Side-chain substitutions in a minibinder against a SnoaL-like protein

The target is a SnoaL-like domain-containing protein from Actinomycetes: MANPDPPGLGPAVAGVPRLSPPRKGGAMDADSRTKAAIEEHWRASERGNTEAEHAIYATDAILDYPQSGERFRGRAAISAQRGGHPAGRHFTVQRITGHANLWVSECLITYDGVPSYSVSIMEFADQYVVHETQYFAEPFGVPAWRAALAEPMPGRSIAGA

The starting design is a 63-residue minibinder: FSESIKRALRRIQEMIDGLKEELQEAIDSGDDSEETREKIQSLKELIEALKYVYNQVYERALR

Folding the sequences together gives this model.
């Protein structure tokens, strides 16, 4: 299938993210509200609530998977390509780091107990994600040539590797 | 490297470069307010997270 025309770049993409300073003294500052929205996005994904999961996106948002070269344009296309979540999908959000309009989520996703790692870079405008870039990785074993330099990570080995 | 990976790495580097400029401006402002200190810390943390992602993507693309 031919790719659609390249999208226009979102407001945060022109080489300098357009980060807003955090507001002082509110019940929840802007960064905390954004982080909470991202947390709900991942919780909704785990629950299989497709509408709640995709509410974070602008209508014309773009999702890129650089590893496959796929681009999905529009909240509807993003939702459709994710499909219904199969039973047994579980998310562990390991860390959410960000400020203003640029955020990174590190996740461990299991499908029927088989782990997959992901990183999601989310760019916001007007409280909605306008561009997301997502990477996925399978676990891999410890390469022999560097094994003696490493310590085990707390609480987990690199599973199945 | 695929062209999509090369383009993504360039985008991450552009994000890092922009954040470094913003960080430097905040430092150079001389503003010692708590708000500015928190902004500086947030920018530093985000820069490090993006550097980590860049390196992970780069290393895996070589495999």
């Amino acid at each position: 299938m031919a790719n659609p025309d390249p999208p226009g770049l979102g407001p945060a993409v022109a080489g300098v993210p357009r980060l807003s300073p955090p507001r002082k003294g509110g019940a929840m500052d802007a960064d905390s509200r954004t982080k909470a929205a991202i947390e709900e996005h991942w919780r909704a994904s785990e629950r299989g609530n497709t509408e709640a999961e995709h509410a974070i996106y602008a209508t014309d948002a773009i999702l890129d998977y650089p590893q496959s070269g796929e681009r999905f344009r529009g909240r509807a296309a993003i939702s459709a390509q994710r499909g219904g979540h199969p039973a047994g999908r579980h998310f562990t959000v390991q860390r959410i780091t960000g400020h203003a309009n640029l955020w990174v989520s590190e996740c461990l996703i299991t499908y029927d107990g088989v782990p997959s790692y992901s990183v999601s870079i989310m760019e916001f405008a007007d409280q909605y994600v306008v561009h997301e870039t997502q990477y996925f990785a399978e676990p891999f074993g410890v390469p022999a040539w560097r094994a003696a330099l490493a310590e085990p990570m707390p609480g987990r080995s690199i599973a199945g590797a | 490297f695929s062209e999509s990976i090369k383009r993504a790495l360039r985008r991450i580097q552009e994000m890092i470069d922009g954040l470094k400029e913003e960080l430097q401006e905040a430092i150079d402002s001389g503003d010692d307010s708590e708000e500015t200190r928190e902004k500086i810390q947030s920018l530093k943390e985000l820069i490090e997270a993006l550097k980590y992602v860049y390196n992970q993507v780069y290393e895996r693309a070589l495999r």

The binder lays two helices across the target's strands, covering hydrophobic Leu102, Val104, Val119, Ile121 and Tyr135. Helix 1 also meets the target loop at Pro66 and Gln67, while helix 2 reaches target Phe140. All structures and outcomes here are computed rather than measured, and real binding may differ.

What happens with Tyr52→Arg, on helix 2, where the tyrosine only grazes target Glu106? Prediction: the variant ranks higher and becomes the incumbent, the design on which the next is built. Arg52 forms a salt bridge with Glu106 and lies against target Arg95, while binder Ala49 gains contact with target Val104. The salt bridge may offset repulsion between the arginines.

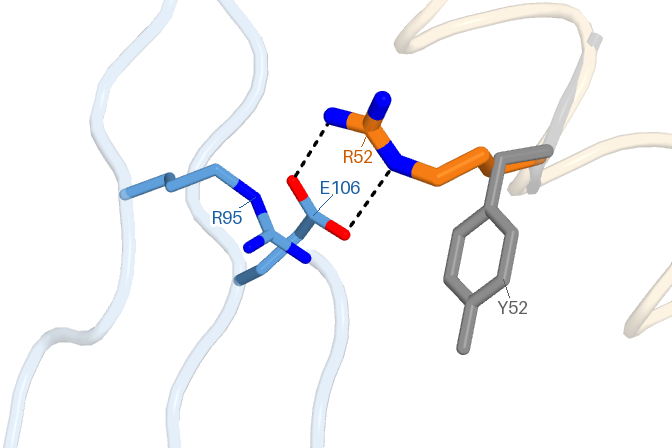
Tyr52→Arg with target Arg95 and Glu106, showing the old side chain in gray, the new in orange and target residues in blue. Throughout, dashed lines are the polar contacts of just the one model drawn; the text counts only contacts that most of the models share.

How does Leu46→Met fare, given that this helix 2 leucine rests on target Gly98 and Leu102? Prediction: it is predicted to bind far more weakly, so leucine stays. The binder cannot be placed reliably, leaving no contacts to interpret. Perhaps the longer side chain fits poorly so close to the strand.

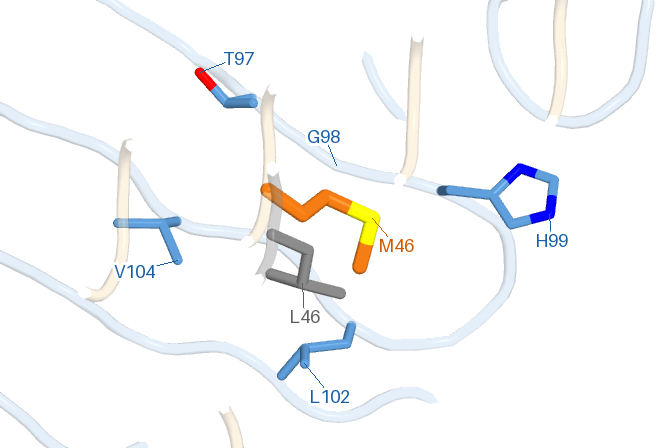
Leu46→Met with target Thr97, Gly98, His99, Leu102 and Val104.

On helix 1, Ser4 touches target Pro66 and hydrogen-bonds to its backbone. What does Ser4→Asn do? Prediction: predicted binding is improved, and asparagine is carried forward. It loses the hydrogen bond and only brushes target Pro66 and Gly69, so local contacts do not explain the gain. Elsewhere, binder Gln56 now meets and hydrogen-bonds to target Tyr117.

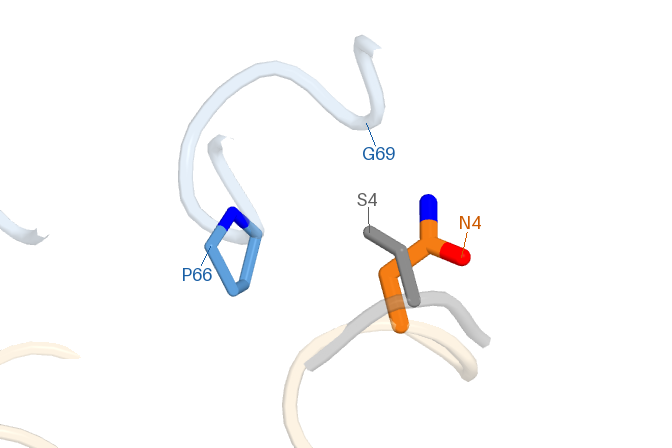
Ser4→Asn with target Pro66 and Gly69.

What of Gln56→Phe, which replaces that helix 2 partner of target Tyr117? Prediction: the variant is predicted to bind much more tightly and takes over as incumbent. The ring contacts target Tyr117, Val119, Tyr135, Phe136 and Ala137. Binder Leu50 and Val53 also reach target Ile121, and binder Arg60 reaches Ala137. Covering this largely hydrophobic patch probably outweighs the lost hydrogen bond.

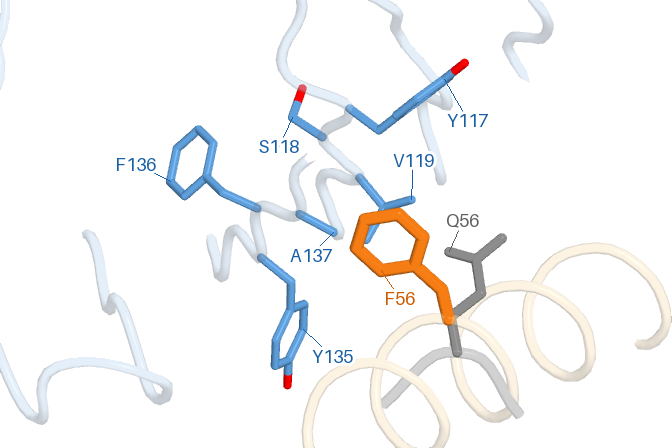
Gln56→Phe with target Tyr117, Ser118, Val119, Tyr135, Phe136 and Ala137.

Ala8, on helix 1, sits against target Pro66 and Tyr135. What follows from Ala8→Val? Prediction: this ranks far lower, and alanine is retained. Valine keeps both neighbors and binder Arg63 gains target Phe140, but binder Ile5 and Leu50 lose target Gln67 and Ile121, respectively. The branched side chain may wedge the surfaces apart.

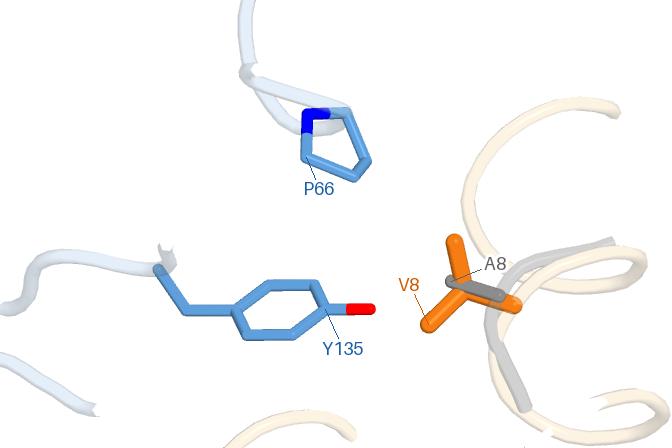
Ala8→Val with target Pro66 and Tyr135.

And Arg60→Ala, near the end of helix 2, where arginine leans on target Ala137? Prediction: the substitution is predicted to stabilize the complex and is kept. Alanine makes only faint contact with target Gln67, Phe136 and Ala137, while binder Arg63 settles against target Phe140. Removing a long, charged side chain may let this end sit more comfortably.

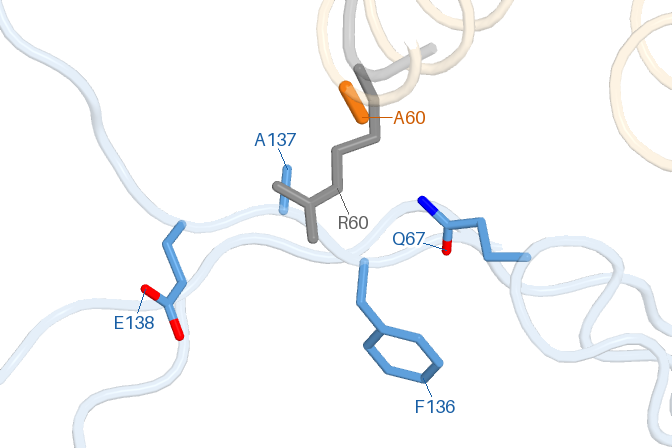
Arg60→Ala with target Gln67, Phe136, Ala137 and Glu138.

Binder Asn4 still skims target Pro66 and Gly69. What does the reversal Asn4→Ser do now? Prediction: predicted binding is essentially unchanged, so asparagine remains. Serine restores the hydrogen bond to the Pro66 backbone. Asparagine's earlier advantage seems to depend on the rest of the design.

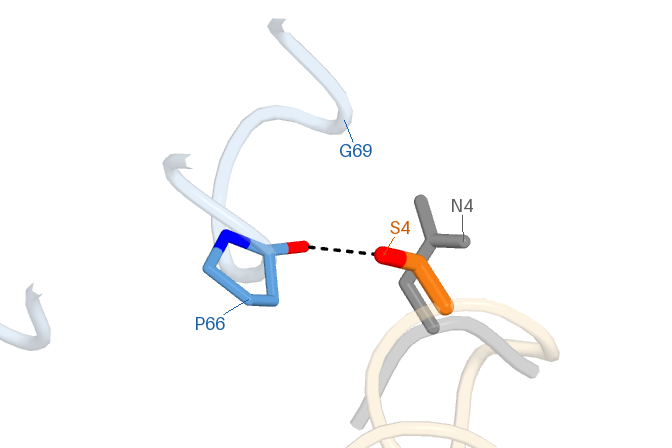
Asn4→Ser with target Pro66 and Gly69.

Gly18, on helix 1, has no consistent target contact. How does Gly18→Ser compare? Prediction: it ranks about level, and glycine stays. Serine finds no steady partner either, which probably explains the tie.

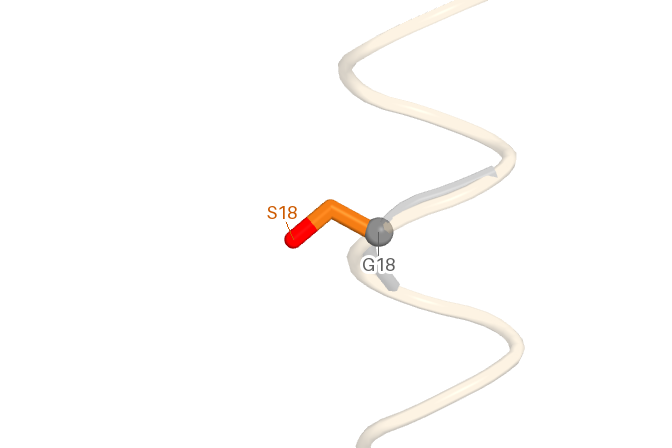
Gly18→Ser, with no target residue near enough to draw.

Binder Arg52 pairs with target Glu106 and adjoins target Arg95. What comes of the reversal Arg52→Tyr? Prediction: it is predicted to bind about as well, and the incumbent keeps arginine. Tyrosine rests against Glu106, removing both the salt bridge and the like-charge encounter. These changes may roughly cancel in this background, although arginine ranks higher in the starting one.

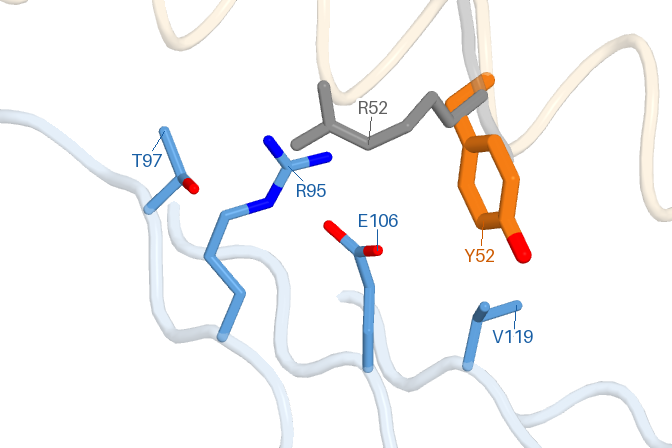
Arg52→Tyr with target Arg95, Thr97, Glu106 and Val119.

What about Glu59→Trp, at a helix 2 position without a steady target partner? Prediction: the ranking is about the same, and glutamate stays. Even the large indole makes no lasting contact, so it presumably adds little to the interface.

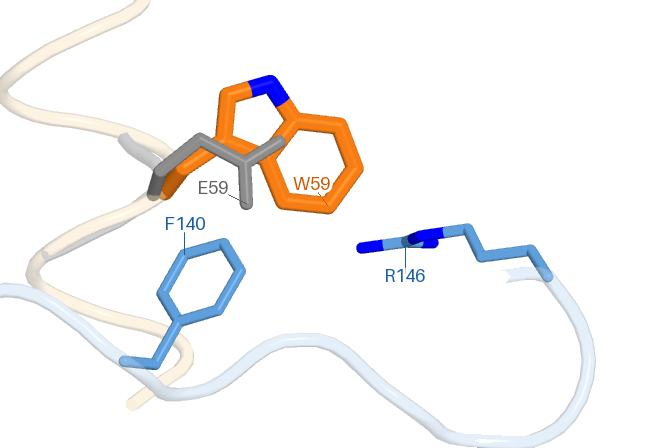
Glu59→Trp with target Phe140 and Arg146.

Binder Leu46 now touches target Thr97, Gly98 and Leu102. Where does Leu46→Ser rank? Prediction: roughly alongside the incumbent, which stands. Serine lightly touches target Thr97, Gly98 and His99, while binder Ala8, Leu43 and Val53 lose target Pro66, His99 and Ile121, respectively. Those losses do not explain a tie. Taken with methionine, the result suggests that this position tolerates shortening better than lengthening, though the backgrounds differ.

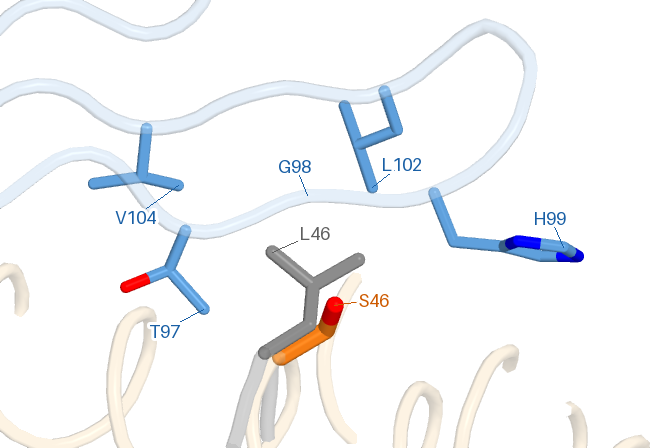
Leu46→Ser with target Thr97, Gly98, His99, Leu102 and Val104.

Met15, on helix 1, spans target Leu102, Ile121 and Glu123. What is the effect of Met15→Leu? Prediction: there is no clear change in predicted binding, and methionine is retained. Leucine only grazes Leu102, and the binder shifts on the target. The new placement may compensate for the lost contacts.

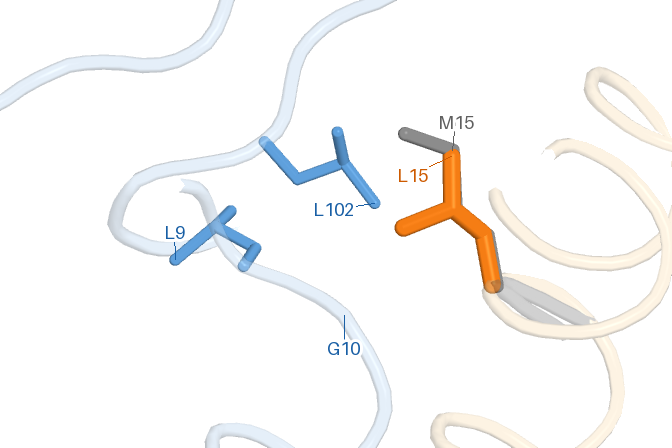
Met15→Leu with target Leu9, Gly10 and Leu102, the old binder overlaid on the new pose.

How does Glu45→Gln fare, where the helix 2 glutamate just reaches target Thr97? Prediction: the two rank alike, so glutamate remains. Glutamine makes the same marginal contact, suggesting that charge matters little here.

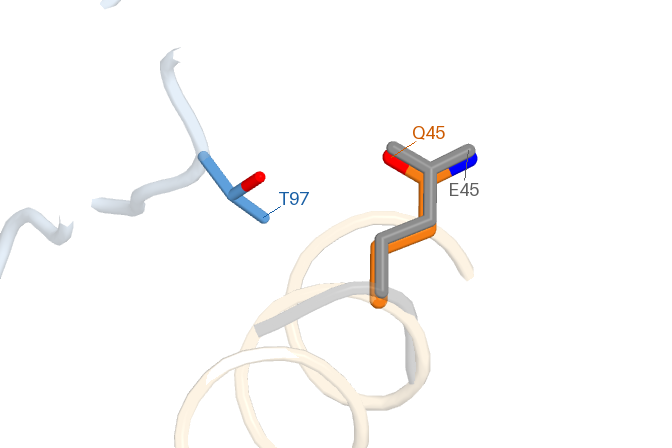
Glu45→Gln with target Thr97.

Early in helix 2, Glu38 lies against target Met28. What does Glu38→Tyr do? Prediction: predicted binding holds about steady, and the substitution is not kept. Tyrosine contacts target Ala27, Met28, Asp31 and His99 and hydrogen-bonds to Asp31. However, binder Leu43 loses His99 and binder Leu46 loses target Thr97, possibly offsetting the gain.

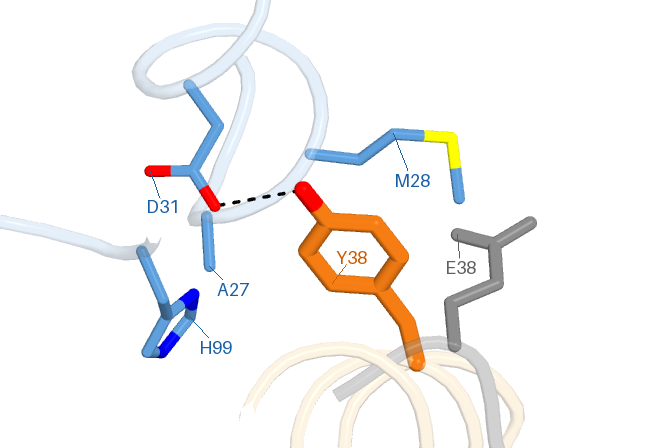
Glu38→Tyr with target Ala27, Met28, Asp31 and His99.

Binder Phe56 covers target Tyr117, Ser118, Val119, Tyr135, Phe136 and Ala137. What happens with Phe56→Leu? Prediction: the variant is predicted to bind comparably, and phenylalanine stays. Leucine keeps only Val119 and Ala137, and binder Val53 loses target Ile121. Alongside the glutamine comparison, this suggests that hydrophobic character matters more than an aromatic ring.

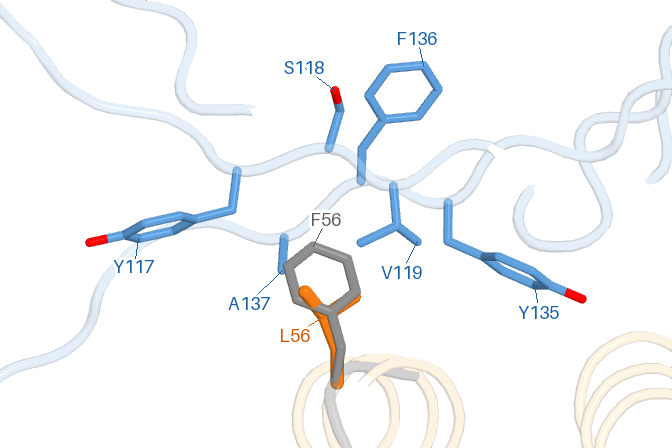
Phe56→Leu with target Tyr117, Ser118, Val119, Tyr135, Phe136 and Ala137.

The binder's terminal Arg63 touches target Phe140 and lies near like-charged target Arg146. What of Arg63→Trp? Prediction: it ranks about the same, leaving the incumbent in place. Tryptophan removes the positive side chain and contacts target Phe140 and Pro143, while binder Ala8 loses target Pro66. Added contact at a potentially mobile chain end may be worth little.

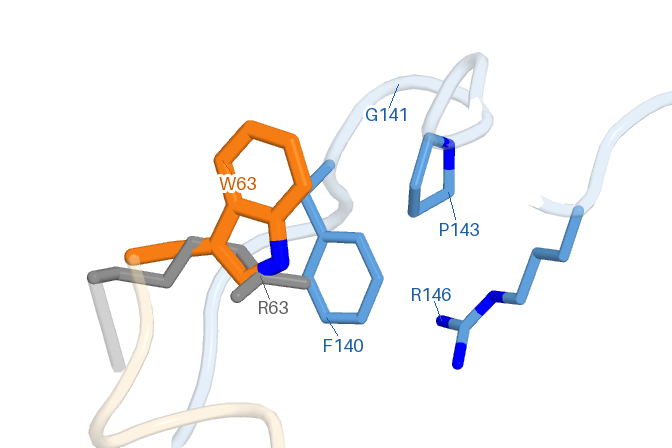
Arg63→Trp with target Phe140, Gly141, Pro143 and Arg146.

The best design overall carries Ser4→Asn/Tyr52→Arg/Gln56→Phe/Arg60→Ala and is predicted to bind far better than the start, with a confidently modelled interface: FSENIKRALRRIQEMIDGLKEELQEAIDSGDDSEETREKIQSLKELIEALKRVYNFVYEAALR

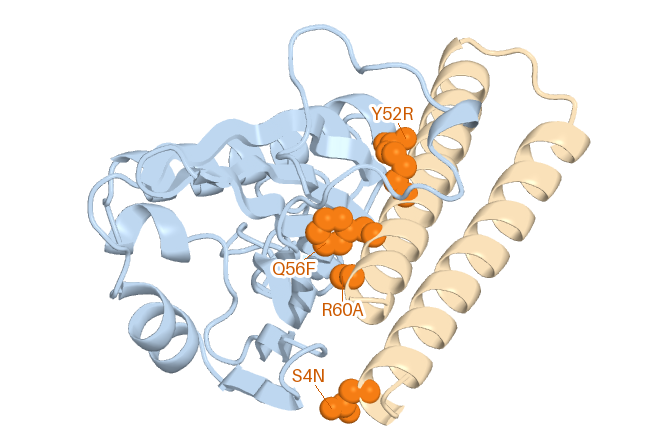
The final complex, with the target pale blue, the binder pale orange and side chains that differ from the start as orange spheres.

What, then, does this target want? The predictions favor a hydrophobic face across its strands. Binder Ile12, Met15, Leu19, Leu46, Ala49, Leu50, Val53 and Val57 cover target Leu102, Val104, Val119, Ile121 and Tyr135, with a salt bridge from binder Arg11 to target Glu123 alongside, although most of these positions are untested. The largest predicted gain comes at binder position 56, where phenylalanine far outranks glutamine and leucine does about as well as phenylalanine.

The predictions also favor compact side chains in places: alanine over valine at binder position 8, alanine over arginine at 60, and leucine or serine at 46. Valine at 8 and methionine at 46 are the clearest choices to avoid. Binder Asn4 and Arg52 each improve predicted binding when introduced, yet either can later be reversed without clear cost. Extra aromatic contacts at binder positions 38 and 63 bring no predicted benefit, so touching more of the target is not enough by itself.